Q: What chemical problem does this site pose?

A: The target, a DUF6705 family protein from Flavobacterium sp., mixes aromatic and aliphatic side chains with charges of both signs. A binder must cover the greasy patches while giving nearby polar groups partners to replace water. Every structure and binding outcome here is computed, not measured.

Q: The target sequence is: MKKINIILVFLLSLSCYSQTISIEQIIDIEDSGGQEIQGAYYKDVNNLLDPFIGTYIFNNGDKYFKIVLEKRIHSSLNGFCYSDTMIAEYQYIVNGIEKTNTLNKLTINYSDARFHTIDGDLLYTGKVNGCYDCDVTEKRLRMGIFDNYSKAGGDIIIRRIIVGGQPAIELNLNWNTRIHREGTPLPLQPELKGGDYIMIKE

The starting 77-residue minibinder, our first template, is: MSLELYGDPPDIDVDELIAAVRAALRRGDPASVRFPSRPLSGILRVEEDYVVVLVTPSRRRRGRRRATVILPRSEVE

Structure prediction before any mutation:
Amino acid sequence: MKKINIILVFLLSLSCYSQTISIEQIIDIEDSGGQEIQGAYYKDVNNLLDPFIGTYIFNNGDKYFKIVLEKRIHSSLNGFCYSDTMIAEYQYIVNGIEKTNTLNKLTINYSDARFHTIDGDLLYTGKVNGCYDCDVTEKRLRMGIFDNYSKAGGDIIIRRIIVGGQPAIELNLNWNTRIHREGTPLPLQPELKGGDYIMIKE
Amino acid sequence: MSLELYGDPPDIDVDELIAAVRAALRRGDPASVRFPSRPLSGILRVEEDYVVVLVTPSRRRRGRRRATVILPRSEVE
């Protein structure tokens, strides 16, 4: 009787364990469209994000803008689905005065990469979205940004380029308006200004 | 009721947005903002007098921009 009960308890635990194991649907990061699928893993199958990894610096004498791009694997969208994604943090200095520095967040392991200042996994291919001189196979990366100071959200598009024989990026930053009720006191504007930055890979 | 619109707001009804934020606050999970009829999700930042919703477009939406929506806490608590 004790042996039968031990075997039954073990078999029940195996059944419970088996019921909690599911096979993820893997979707190529390039092939996903429309609504996110619950439980899916949007994987960077061909490592198309990897060429963007690095540290890039804009310096025009009075403004210094450093961005650090890193890849995160299997980032959770609050347990709904998962994705490979790029994240970034940055430092912005004007006339020797640090305006923003989020680089310390690189050491934080967020389960949801959207808590990073910058994140995204959208790849443009070829001459779409205003790149008239892009090669037909050229990839550009689109990410979102959140400025905690102004509470503004924005969009970043990165194109890999060569400047003076060195690897670089062209980074386009576009801040969106903050949407609010009439009469809401709006906080400050972002210190990092929108526009185009030519940034040399460190 | 109106949202002061400046730029490209998210493609979502305001009442649906408020309901999604209330649900996330009741769960105590700031990453849990979901819009059942939209390819959108959100993250909450709770401030003293307001809540900031960082609306994240669903994957593969060309031209969609990340937006922030600022709501009084009295509307969502």

Does Phe35Ile loosen the binder's hold?

A: No, the predicted hold is about the same. Neither side chain at this loop position makes steady target contact. The template stays.

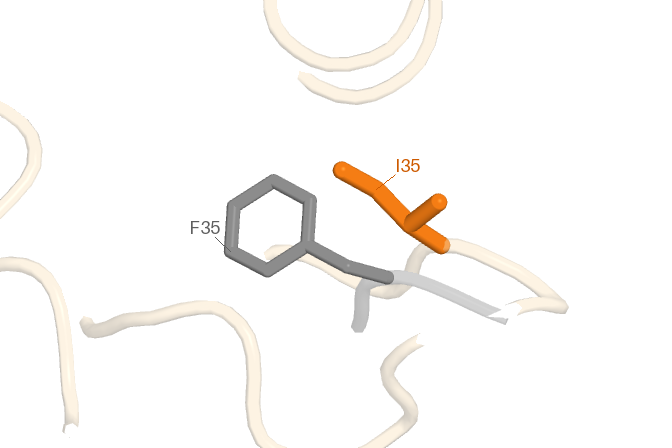
Phe35Ile, with the old side chain gray and the new one orange; target residues, blue in close-ups, are too distant to appear here. In every panel, a dashed line is a polar contact in that particular model; the text goes by what most predictions agree on, which may be fewer bonds.

Q: Is Val69Trp deleterious to binding?

A: Yes, it is predicted to be. Both residues lie against target Ile179 from the binder's third strand, so the bulky indole finds no new partner. The contacts don't clearly explain the loss.

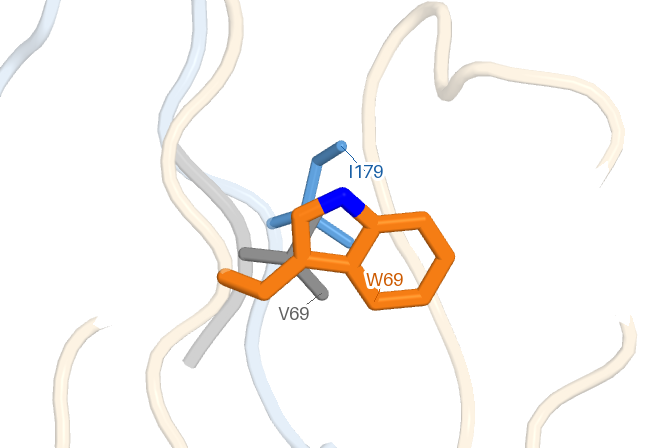
Val69Trp beside target Ile179.

Q: If Arg34Glu were the only change, would binding stay the same?

A: No, computed binding decreases. The loop arginine rests on target Phe80, whereas glutamate only grazes target Asn78. The pose shifts, and binder Thr68 loses target Phe146 and Lys151. Arginine's flat, positive end may suit an aromatic ring better than a carboxylate does.

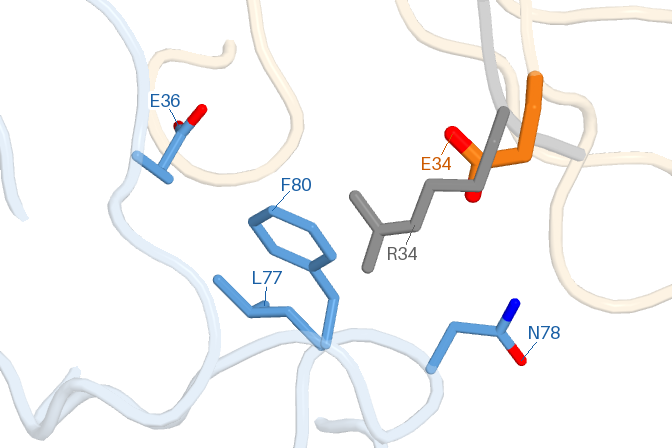
Arg34Glu with target Asn78 and Phe80.

Q: How would Arg34Gln fare against the template?

A: Far worse, with no reliable binding pose predicted. Since a neutral replacement also fails, losing arginine's contact with target Phe80 seems a better explanation than gaining negative charge.

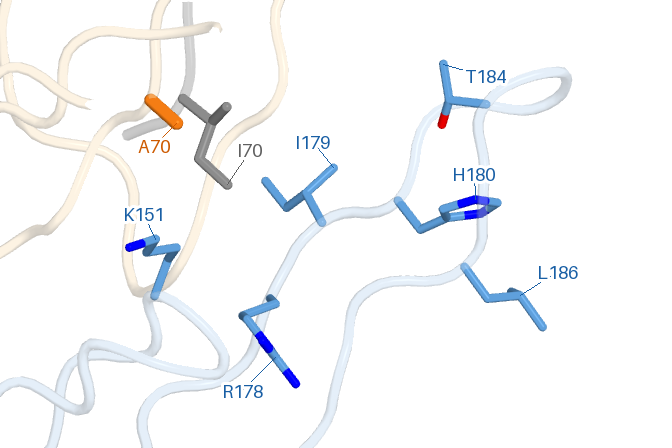
Ile70Ala with target Arg178 and Ile179.

Q: Before that glutamine mutant comes Ile70Ala. Which way does it shift affinity?

A: Sharply downward in the prediction, leaving no dependable pose. Binder Ile70 leans on target Arg178 and pairs its backbone with target Ile179. Alanine could form that hydrogen bond too, so the larger side chain probably helps hold the strand in place. Neither Ile70Ala nor Arg34Gln is kept.

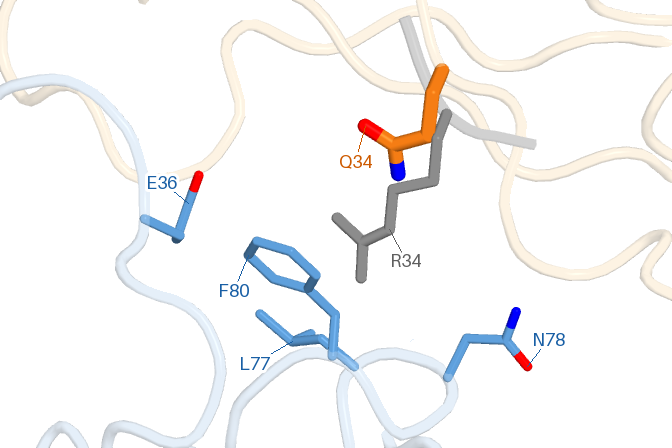
Arg34Gln with target Asn78 and Phe80.

Q: Do Tyr6His, Ala31Ile and Glu75Ser together weaken the hold?

A: Yes, the modelled hold is much weaker, and the placement is uncertain. In the template, Tyr6 touches target Thr177, Ala31 meets target Phe115, and Glu75 forms a salt bridge with target Arg181. No single edit can be blamed.

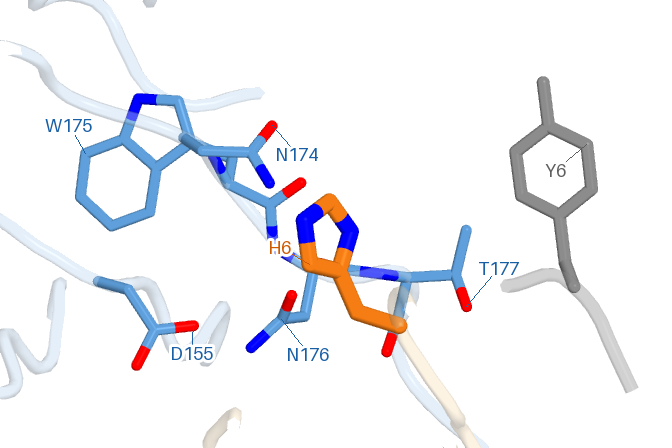
Tyr6His, laid onto the template's pose, near target Asn176 and Thr177.

Q: Is Ile70Asp deleterious?

A: Yes, severely so in the prediction, which cannot settle on a pose. Like alanine, aspartate removes the hydrophobic bulk beside target Arg178. Its opposite charge apparently cannot make up for that packing.

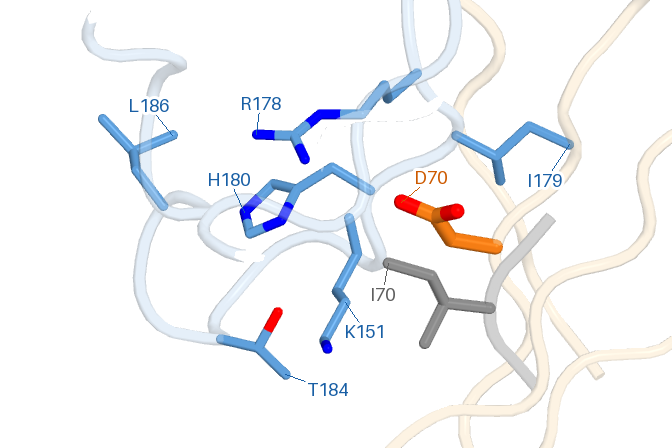
Ile70Asp with target Arg178 and Ile179.

Q: With Met1Asp, Thr56Tyr and Arg59Thr, would binding remain the same?

A: No, it is expected to decrease. Binder positions 1 and 56 lose target Arg181 and Arg114, respectively. Binder Arg59 has a salt bridge to target Asp121, a hydrogen bond to target Ser83 and packing against target Glu36 and Tyr42; the short threonine merely brushes Glu36. Any of these losses could contribute.

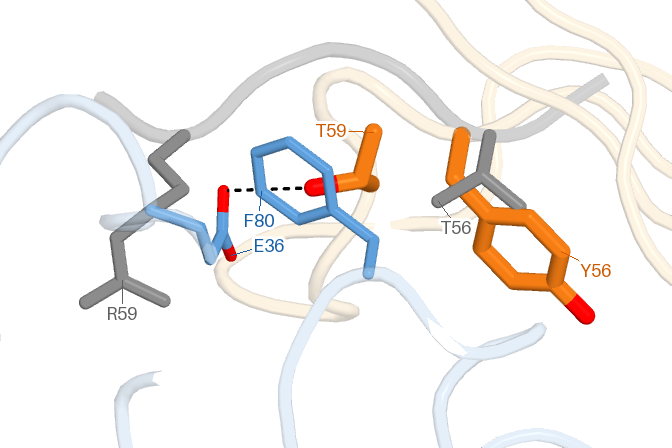
Arg59Thr and Thr56Tyr with target Glu36 and Phe80, the old binder laid onto the new pose.

Q: How would a binder carrying Arg65Glu fare?

A: It is predicted to do worse than the template, without a trustworthy pose. The loop arginine lies against target Asp155 and Asn176, so glutamate plausibly loses packing while bringing like charges together.

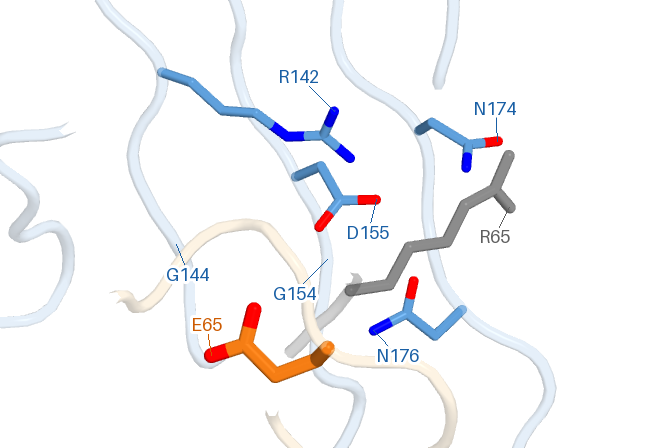
Arg65Glu with target Asp155 and Asn176.

Q: In which direction does Tyr50His move affinity?

A: Predicted affinity drops steeply, and no convincing pose emerges. Binder Tyr50 has no steady target contact in the template, so contacts don't explain this. It might support the binder's fold from the second strand.

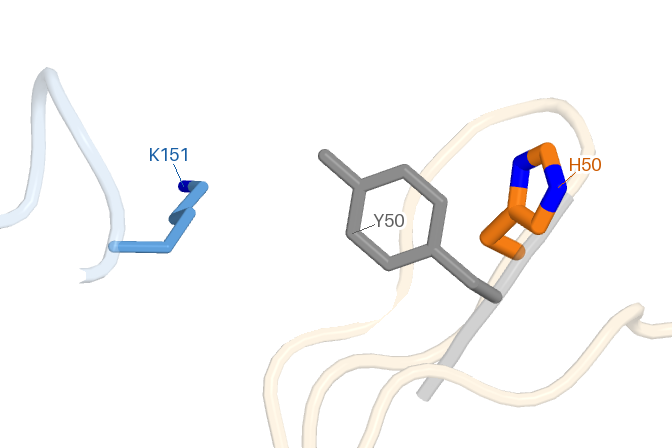
Tyr50His near target Lys151.

Q: Do Ser32Arg, Pro39Tyr and Ile43Asp reduce the hold?

A: Yes, the computed hold falls greatly, with the pose unresolved. Binder Ile43 covers target Arg114 and Phe115, while binder Ser32 skims target Asn78 and Pro39 has no steady partner. Placing a charge against the phenylalanine could be costly, but this mutant doesn't isolate that edit.

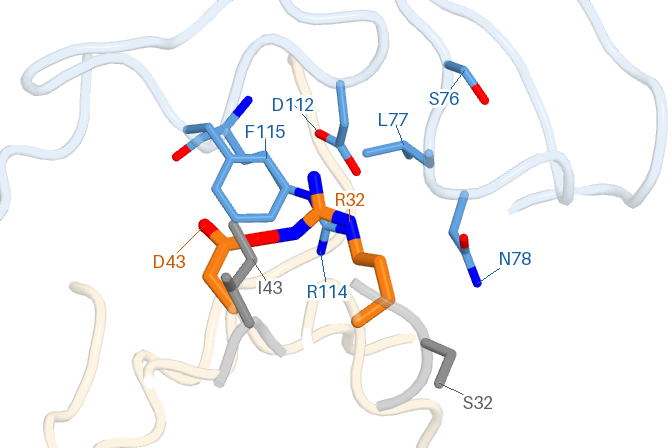
Ile43Asp and Ser32Arg, laid onto the template's pose, with target Asn78, Arg114 and Phe115.

Q: Is combining Tyr6Phe, Arg64Ser and Ala67Val deleterious?

A: No, it is predicted to be advantageous, and all three edits enter the template. Position 6, in the binder's first helix, trades target Thr177 for packing against target His180 and Glu182, with a backbone hydrogen bond to His180. Binder Val67 rests on target Asn176 and Ile179, where alanine scarcely reaches Ile179. Position 64 keeps its backbone hydrogen bond to target Arg142. Added nonpolar packing may help, but the credit cannot be divided.

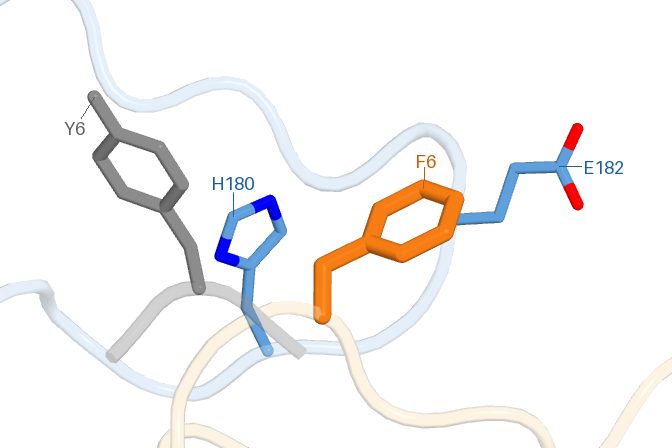
Tyr6Phe with target His180 and Glu182, the old binder laid onto the new pose.

Q: If Ser64His were the only difference from this template, would binding stay the same?

A: No, predicted binding increases, and this mutant becomes the template. Histidine keeps the same backbone bond to target Arg142, so the benefit seems indirect. Binder Glu4 gains target Gly130 and a hydrogen bond to target Tyr132, while binder Leu5 leaves target Ile179 and His180. Binder Phe6 now bonds through its backbone to Arg142 as well.

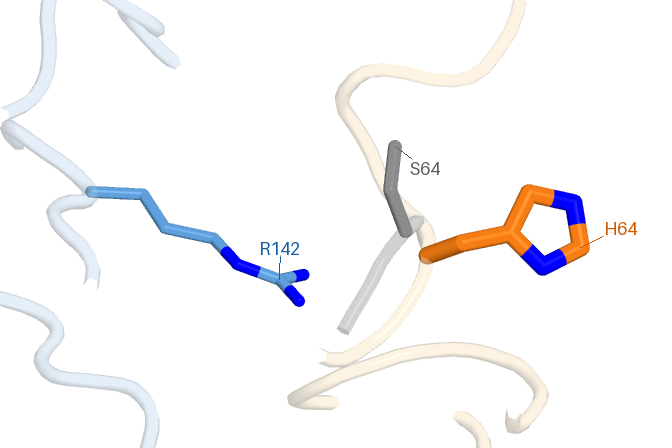
Ser64His beside target Arg142.

Q: Were the binder to carry Val52Thr, how would it fare?

A: Far worse, by prediction. Valine, in the second strand, nestles against target Phe146 and Lys151; threonine keeps only Phe146. The pose shifts, and the new contacts of binder Glu4 and the backbone bond of Phe6 disappear. The two side chains are similar in shape, suggesting that a hydroxyl is unwelcome on this greasy patch.

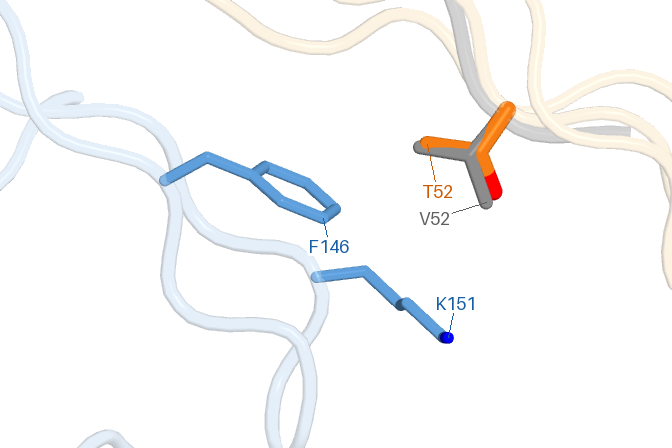
Val52Thr with target Phe146 and Lys151.

Q: Which way does Arg65Gly shift affinity?

A: Far downward in the model, with no well-defined pose. Glycine removes the side chain lying on target Asn176 and may loosen the loop. Together with the glutamate mutant, this suggests that arginine's reach matters, beyond avoiding negative charge.

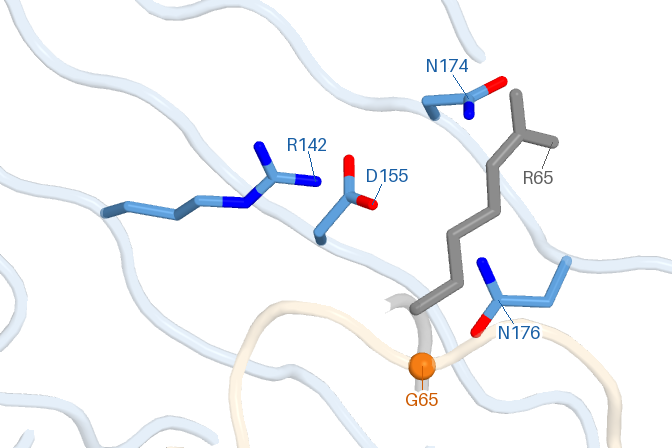
Arg65Gly with target Asp155 and Asn176.

Q: Does Phe6Tyr weaken the hold?

A: Yes, the predicted hold is reduced. The template's phenylalanine sits among target Arg142, Asp155, Ile156, Ile157, Asn172 and Asn174. Tyrosine makes no steady contact, and the pose shifts. Its hydroxyl may be hard to fit or bury there.

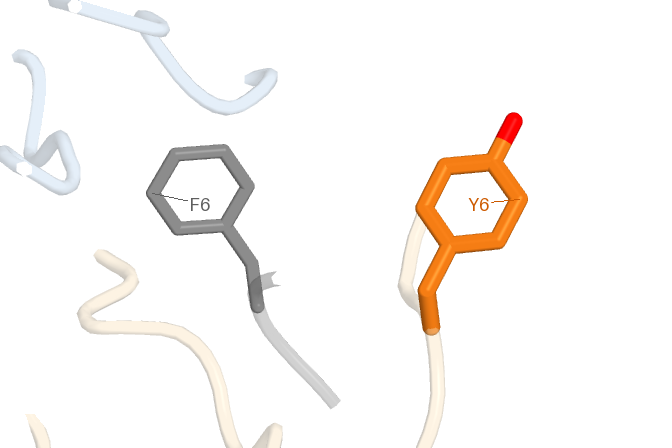
Phe6Tyr, the old binder laid onto the new pose, with no target residue near enough to draw.

Q: Which design is best overall?

A: The template carrying Tyr6Phe, Arg64His (by way of serine) and Ala67Val. It is predicted to bind far better than the start, with a confidently modelled interface.

Its sequence is: MSLELFGDPPDIDVDELIAAVRAALRRGDPASVRFPSRPLSGILRVEEDYVVVLVTPSRRRRGHRRVTVILPRSEVE

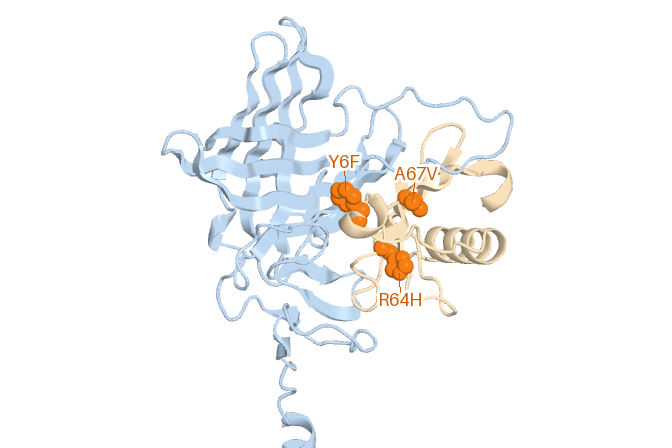
The final complex, with the target pale blue, the binder pale orange and side chains that differ from the start as orange spheres.

Q: What does this target want from a binder?

A: The predictions favor hydrophobic side chains on the binder's strands: Ile43 against target Arg114 and Phe115, Val52 and Leu54 over target Phe146, and Val69 on target Ile179. Binder Thr68 and Ile70 pair their backbones with that same isoleucine. In the final setting, position 6 favors phenylalanine over tyrosine.

Around these, the favored design keeps salt bridges from binder Glu47, Arg59, Arg66 and Glu75 to target Lys151, Asp121, Asp119 and Arg181, respectively, though none is tested alone. The predictions also favor histidine over serine at binder position 64, and retaining Arg34, Tyr50 and Arg65, even though Arg34 has no steady contact in the final complex. They argue against shrinking or charging Ile70, making Val52 polar, or enlarging Val69 to tryptophan.